Engineer: The target is a thioredoxin domain-containing protein from Clostridium sp., possibly just one domain of it: MNKIVLITTKGCQGCHIMHCNIEQALENTKKKIEYVVKDIKYLTKDEKSKLNVSDFPTTLLYKDDKLTRQEVGTRPYIVIVRWFDIDFK

The starting nanobody, numbered sequentially along its chain: QVQLQESGGGLVQTGGSLRLSCKASGRTFGIVLDAWSRQAPGKQREFVASINRITRRPYYSGSVKGRFTVSRDNAKETVYLQMNDLKPEDSAVYYCAAYVLDPRDPSGELNTYWGRGTQVTVSS

A model of the two together, with the target as the first chain:
Amino acid sequence: MNKIVLITTKGCQGCHIMHCNIEQALENTKKKIEYVVKDIKYLTKDEKSKLNVSDFPTTLLYKDDKLTRQEVGTRPYIVIVRWFDIDFK
Amino acid sequence: QVQLQESGGGLVQTGGSLRLSCKASGRTFGIVLDAWSRQAPGKQREFVASINRITRRPYYSGSVKGRFTVSRDNAKETVYLQMNDLKPEDSAVYYCAAYVLDPRDPSGELNTYWGRGTQVTVSS
């Protein structure tokens, strides 16, 4: 199962930008990918510690429940499509 | 480097309109997205709108959707925010931002450049 998770916080412009760019990337792939947007406040203390989320936005990619990519910041949609091609092959 | 200069702010009555401009100069060929944010006194800066430079796809916050329109003039290196049906809660300093791709950075992470802001005041 292919999944992309966007970790956000309140007041984060880059989070809105990355959300838009992820949506555009999803429109430009034929792969089946689950997309989840999750505010940092809904992560458990254990999740925060294991993922070391310290800056926003943070984007996570999972293949079959295994974390394959963790990136901070924003990317153009074409870079995100490349992540899909590499991680969800 | 990219420098951004906002203009078009001012005082307007409730229900009125303003058009903000943000002119980019410097190494502008790397800009892939333009955005507007605003900050009222005592509040966090909030996203208003963005536009993709290539596809021209706009995106709006829920609070401004249907009232504001973002657009871009590539020849003038200028992004606009047309603000219609203005309300007192729209009063804020409006900032433009440019999201820039550095082709030397293999991560593809966008660098953000901010303007100095322009004041919009909507009287009741």

Analyst: All the structures and binding effects we discuss are computed predictions, not measurements.

Engineer: The binder's Leu33, in CDR1, grazes the target's Ile17 and Asn21. How does Leu33Ser change affinity for the target?

Analyst: The prediction is a sharp drop, with no reliable binding pose. Serine is small and polar, so it probably cannot cover the hydrophobic Ile17 as leucine does. The starting design remains the parent, our best so far.

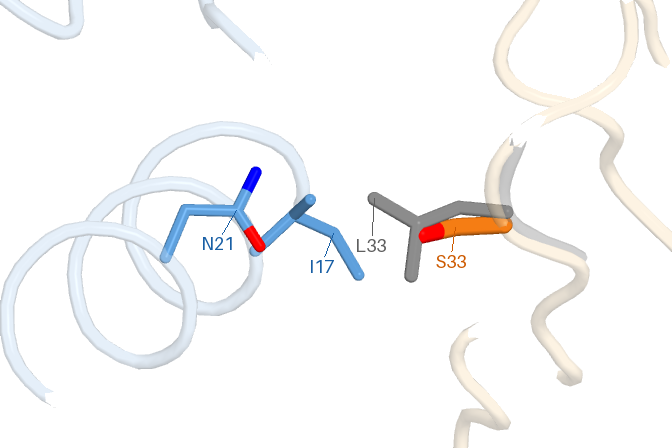
Leu33Ser near the target's Ile17 and Asn21, with the old side chain gray, the new one orange and target residues blue. Dashes in these pictures mark polar contacts in a single prediction; only those that persist from model to model count as bonds in the text.

Engineer: Ser107, in CDR3, hydrogen-bonds through its backbone to the target's Arg75. Does Ser107Lys cost us anything in binding?

Analyst: Yes, the expected loss is large, and the candidate has no convincing placement. Lysine keeps the backbone atoms, but its length, or its positive charge near Arg75, may disturb the fit.

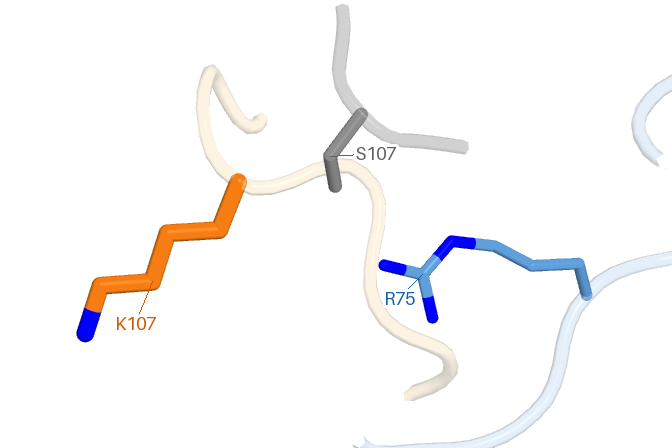
Ser107Lys laid onto the parent's pose, with the target's Arg75.

Engineer: What happens to binding with an uncharged swap, Ser107Tyr, at that same backbone contact with Arg75?

Analyst: It likely falls a long way, and the pose is again uncertain. Charge cannot explain both results, so bulk is the more plausible common problem.

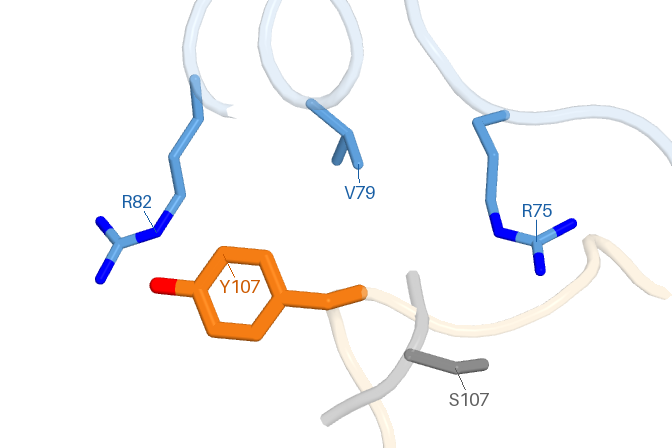
Ser107Tyr with the target's Arg75, Val79 and Arg82.

Engineer: Predict the outcome of Ser107Arg on complex formation, again replacing the serine that bonds to Arg75.

Analyst: Complex formation is predicted to be strongly disfavoured, with no dependable pose. All three replacements are much larger than serine, which suggests that this stretch of CDR3 needs a compact residue to hold its backbone against the target. Ser107 stays.

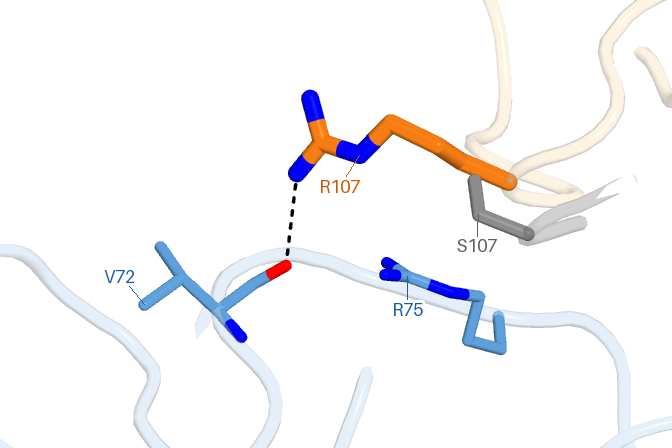
Ser107Arg with the target's Val72 and Arg75.

Engineer: Ala35, in CDR1, lightly touches the target's helical residues Gln13 and Ile17. How does Ala35Asp change affinity?

Analyst: It probably lowers it greatly, and no trustworthy complex emerges. Burying a carboxylate beside Ile17 would strip away its water without an obvious positive partner to compensate. We keep alanine.

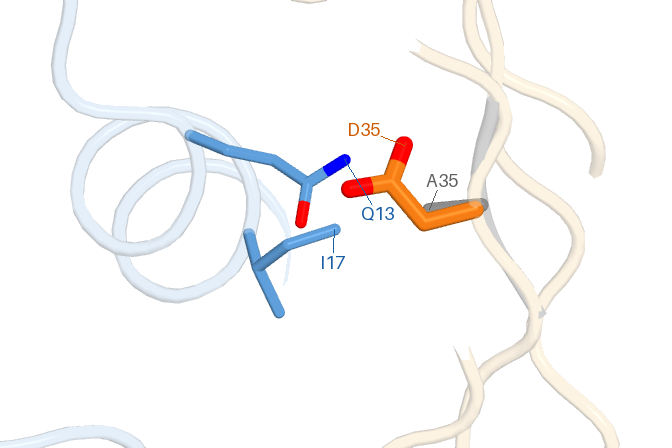
Ala35Asp laid onto the parent's pose, with the target's Gln13 and Ile17.

Engineer: Leu110, in CDR3, lies against the target's loop at Thr74, Arg75 and Pro76, and forms a backbone-to-backbone hydrogen bond with Thr74. Does Leu110Tyr cost us anything?

Analyst: Yes, much of the predicted binding goes, along with any clear pose. Leucine seems to fit this loop closely, and a longer, rigid ring could push the paired backbones apart. The parent is unchanged.

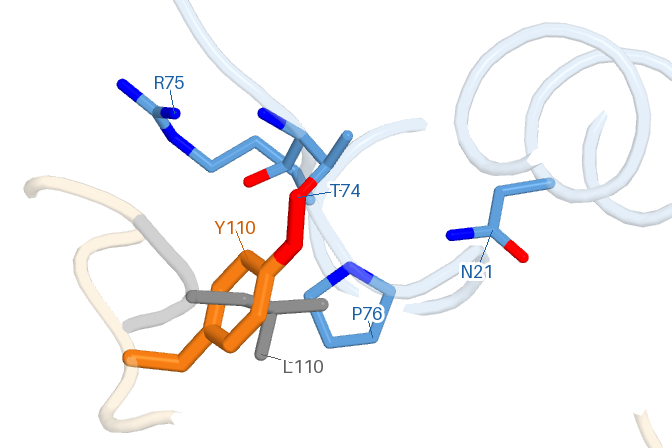
Leu110Tyr with the target's Asn21, Thr74, Arg75 and Pro76.

Engineer: Gly108, also in CDR3, skims the target's Thr74, Arg75, Pro76 and Val79. What happens to binding in the Gly108Ser variant?

Analyst: It likely goes down steeply, and the candidate cannot be placed with confidence. Glycine allows backbone shapes that other residues resist, but such faint contacts do not establish the cause. Glycine stays.

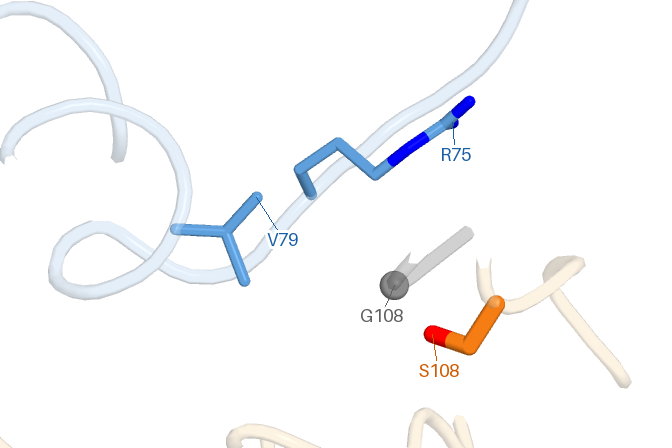
Gly108Ser with the target's Arg75 and Val79.

Engineer: Asp34, in CDR1, makes no lasting contact with the target. Predict the outcome of Asp34Met on complex formation.

Analyst: Complex formation is predicted to be favoured, and this candidate becomes the parent. Methionine makes no lasting contact either, so contacts do not explain the gain. It may help settle CDR1 from within the binder.

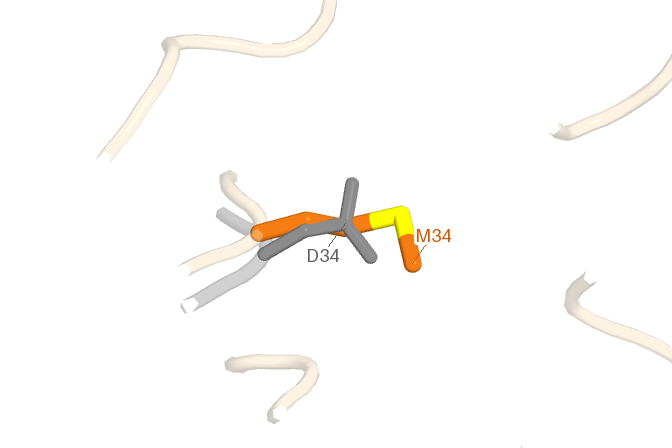
Asp34Met, with no target residue close enough to be drawn.

Engineer: With Met34 in place, the binder's Leu33 rests against the target's Ile17. How does Leu33Ser change affinity here?

Analyst: It probably lowers it drastically, and the pose becomes unreliable. Met34 does not appear to make up for losing the hydrophobic contact next door, so we retain leucine.

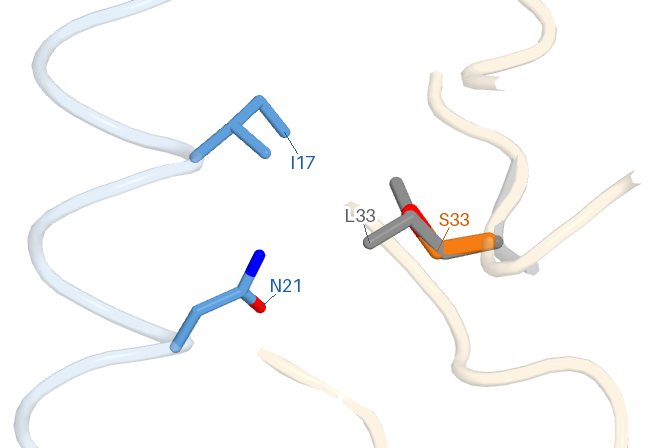
Leu33Ser laid onto the parent's pose, with the target's Ile17 and Asn21.

Engineer: Val32, in CDR1, sits against the target's Pro76. Does Val32Tyr cost us anything in binding?

Analyst: No, it gains predicted binding, and we carry it forward with Met34. Tyrosine keeps the Pro76 contact and adds a hydrogen bond to the backbone of the target's Tyr77. Aromatic rings pair well with proline, and the hydroxyl offers polar reach that valine lacks, so both may contribute.

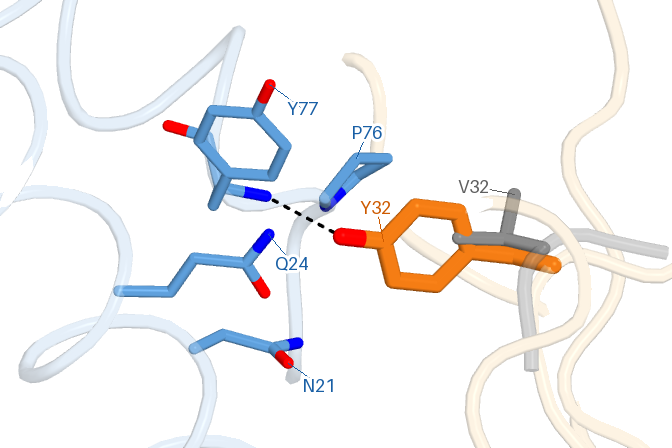
Val32Tyr with the target's Asn21, Gln24, Pro76 and Tyr77.

Engineer: The binder's Gly108 still just brushes the target's Thr74 to Pro76 and Val79. What happens to binding in the Gly108Tyr variant?

Analyst: It likely stays about level, so the parent stands. The ring settles against Val79, perhaps repaying some cost of losing glycine that serine could not. The two swaps have different parents, but a simple lack of room does not account for both.

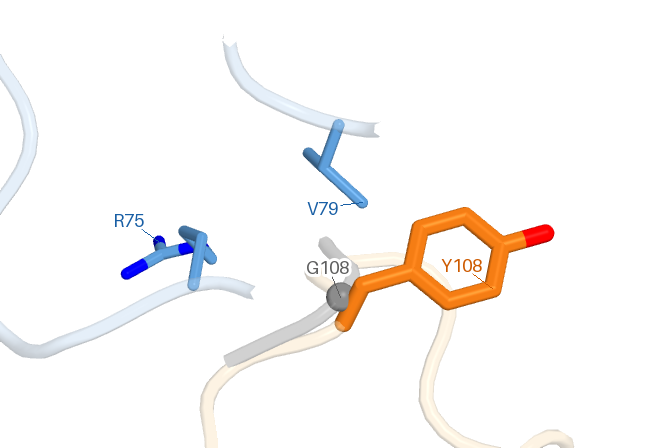
Gly108Tyr with the target's Arg75 and Val79.

Engineer: The parent now has Tyr32 and Met34 flanking Leu33, which still contacts the target's Ile17. Predict the outcome of Leu33Ser in this setting.

Analyst: Complex formation is predicted to be heavily disfavoured, again without a credible pose. The same result in three backgrounds suggests that leucine's hydrophobic bulk matters, even where its contact looks light. It stays.

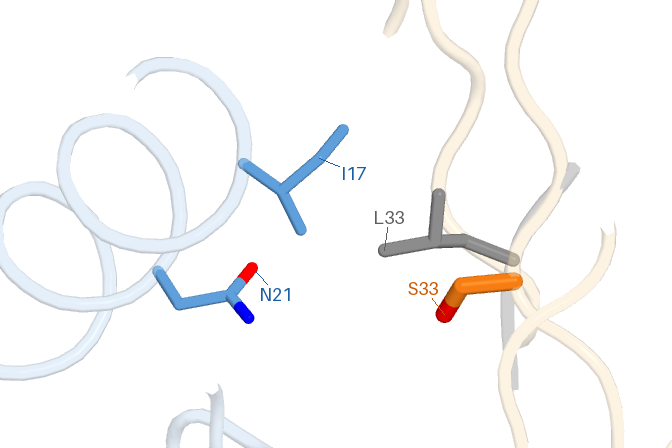
Leu33Ser laid onto the parent's pose, with the target's Ile17 and Asn21.

Engineer: The binder's Tyr32 lies on the target's Pro76 and hydrogen-bonds to the Tyr77 backbone. How does Tyr32Asp change affinity?

Analyst: It probably leaves it roughly unchanged, so we keep tyrosine. Aspartate holds the Pro76 contact without the Tyr77 bond. Elsewhere, the binder's Tyr99 loses its hydrogen bond and packing with the target's Gln13, while the backbones of framework Arg45 and Phe47 gain hydrogen bonds to Gln13. That rearrangement may offset the loss.

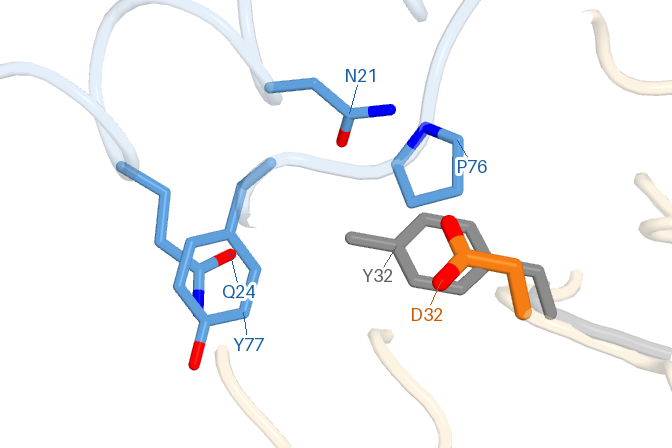
Tyr32Asp with the target's Asn21, Gln24, Pro76 and Tyr77.

Engineer: Starting again from the tyrosine that engages Pro76 and Tyr77, does Tyr32Thr cost us anything?

Analyst: Yes, a great deal of predicted binding is lost. Threonine has no stable contact with the target, and new packing between the binder's Phe47 and the target's Ile17 does not rescue it. Its short, branched shape may meet Pro76 poorly.

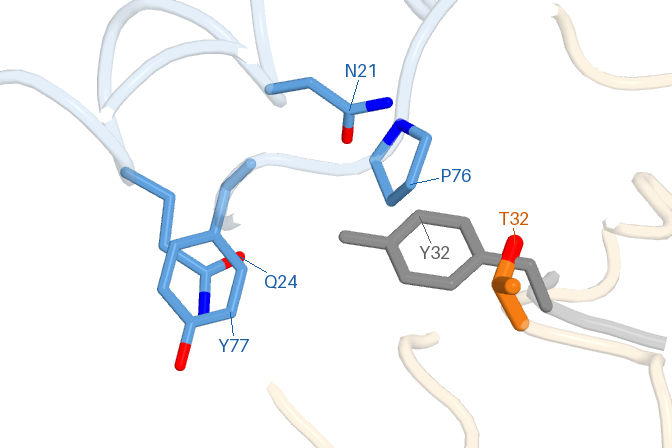
Tyr32Thr with the target's Asn21, Gln24, Pro76 and Tyr77.

Engineer: What happens to binding if Tyr32Ile puts an aliphatic side chain in place of those Pro76 and Tyr77 contacts?

Analyst: It likely goes down, though less than with threonine. Isoleucine only grazes Pro76 and makes no bond to Tyr77. Valine, threonine and isoleucine all branch next to the backbone and all trail tyrosine, so that shape may suit the site poorly. Tyr32 remains.

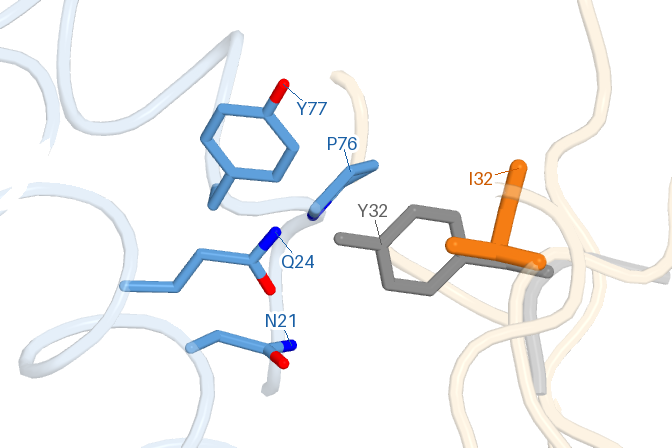
Tyr32Ile with the target's Asn21, Gln24, Pro76 and Tyr77.

Engineer: Tyr59, in CDR2, presses against the target's helix at His16 and Cys20. Predict the outcome of Tyr59Ser on complex formation.

Analyst: Complex formation is predicted to be strongly disfavoured, and no well-defined pose remains. Serine keeps a hydroxyl but gives up the ring, which probably supplies the broad surface that covers those residues. We keep Tyr59.

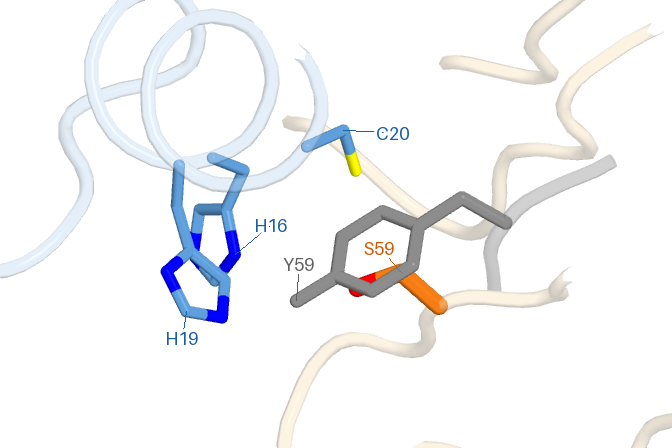
Tyr59Ser with the target's His16, His19 and Cys20.

Engineer: Glu109, in CDR3, lies along the target's Gly73 and Arg75. How does Glu109Trp change affinity?

Analyst: It probably lowers it severely, leaving the placement in doubt. A bulky indole may not fit against this loop, and a negative charge near Arg75 is lost too, although the parent shows no salt bridge there. This swap cannot separate the two effects. Glutamate stays.

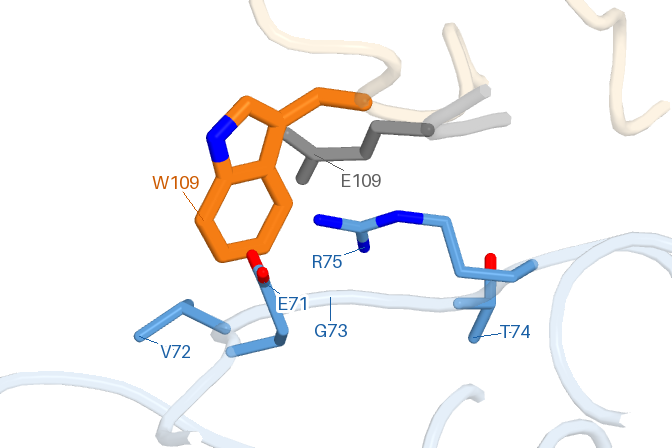
Glu109Trp laid onto the parent's pose, with the target's Glu71 through Arg75.

Engineer: Asn52, in CDR2, only just reaches the target's Gln24. Does Asn52Gln cost us anything in binding?

Analyst: No, it is expected to gain binding, and this candidate becomes the parent. Gln52 hydrogen-bonds to Gln24, presumably because the extra methylene brings its amide within range. Framework Gln44 also gains contact with the target's Lys10, which may contribute.

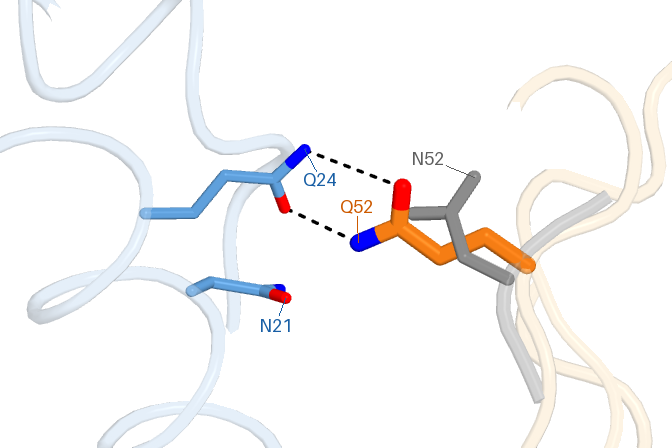
Asn52Gln with the target's Asn21 and Gln24.

Engineer: In this parent, Tyr32 still contacts the target's Pro76 and bonds to the Tyr77 backbone. What happens to binding in the Tyr32Glu variant?

Analyst: It likely goes down, so the parent stands. Glutamate keeps the Pro76 contact but not the Tyr77 bond. The binder's Gln52 gains a hydrogen bond to the target's Asn21, while Gln44 loses touch with Lys10. Touching Pro76 thus seems insufficient, and the contacts do not fully explain why aspartate is tolerated in the earlier parent.

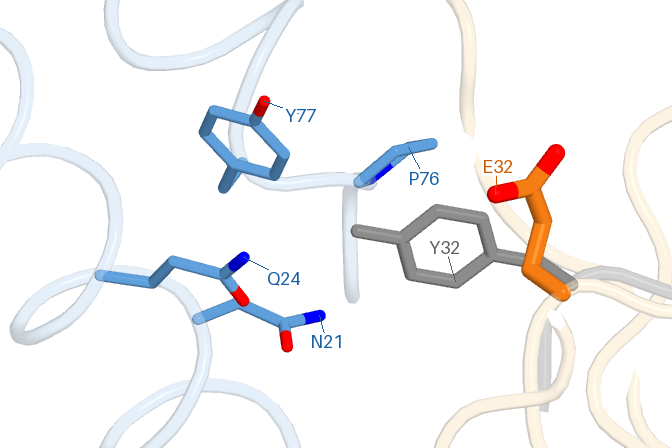
Tyr32Glu with the target's Asn21, Gln24, Pro76 and Tyr77.

Engineer: Which design is best overall?

Analyst: The one carrying Val32Tyr, Asp34Met and Asn52Gln. It is predicted to bind far better than the start, with a confidently modelled interface.

Its sequence is: QVQLQESGGGLVQTGGSLRLSCKASGRTFGIYLMAWSRQAPGKQREFVASIQRITRRPYYSGSVKGRFTVSRDNAKETVYLQMNDLKPEDSAVYYCAAYVLDPRDPSGELNTYWGRGTQVTVSS

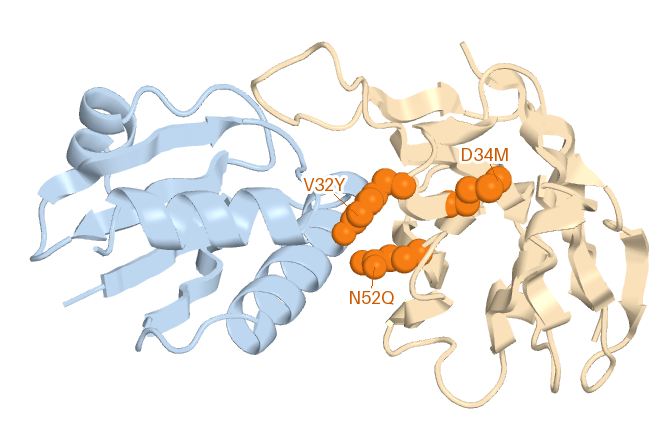
The whole final complex, with the target pale blue, the binder pale orange and the side chains that differ from the start as orange spheres.

Engineer: What does this target want from a binder?

Analyst: The predictions favour covering two surfaces. On the target's helix from Gln13 to Glu27, they favour hydrophobic Leu33 against Ile17, aromatic Tyr59 over His16 and Cys20, and Gln52, long enough to bond with Gln24. The binder's Ser37, Tyr99 and Trp114 surround Gln13, Phe47 meets His16, and Arg57 forms a salt bridge with Glu27, though no swap tests those positions.

Along the target's loop from Gly73 to Pro76, they favour keeping CDR3's backbone hydrogen bonds, with compact Ser107 and aliphatic Leu110, plus Glu109 between them. Position 108 accepts glycine or tyrosine. At 32, tyrosine spans Pro76 and the Tyr77 backbone, and only aspartate roughly matches it. Methionine is preferred to aspartate at 34, apparently indirectly.

They argue against serine at 33, 59 or 108, aspartate at 35, large side chains at 107, bulky aromatics at 109 or 110, and glutamate or residues that branch next to the backbone at 32.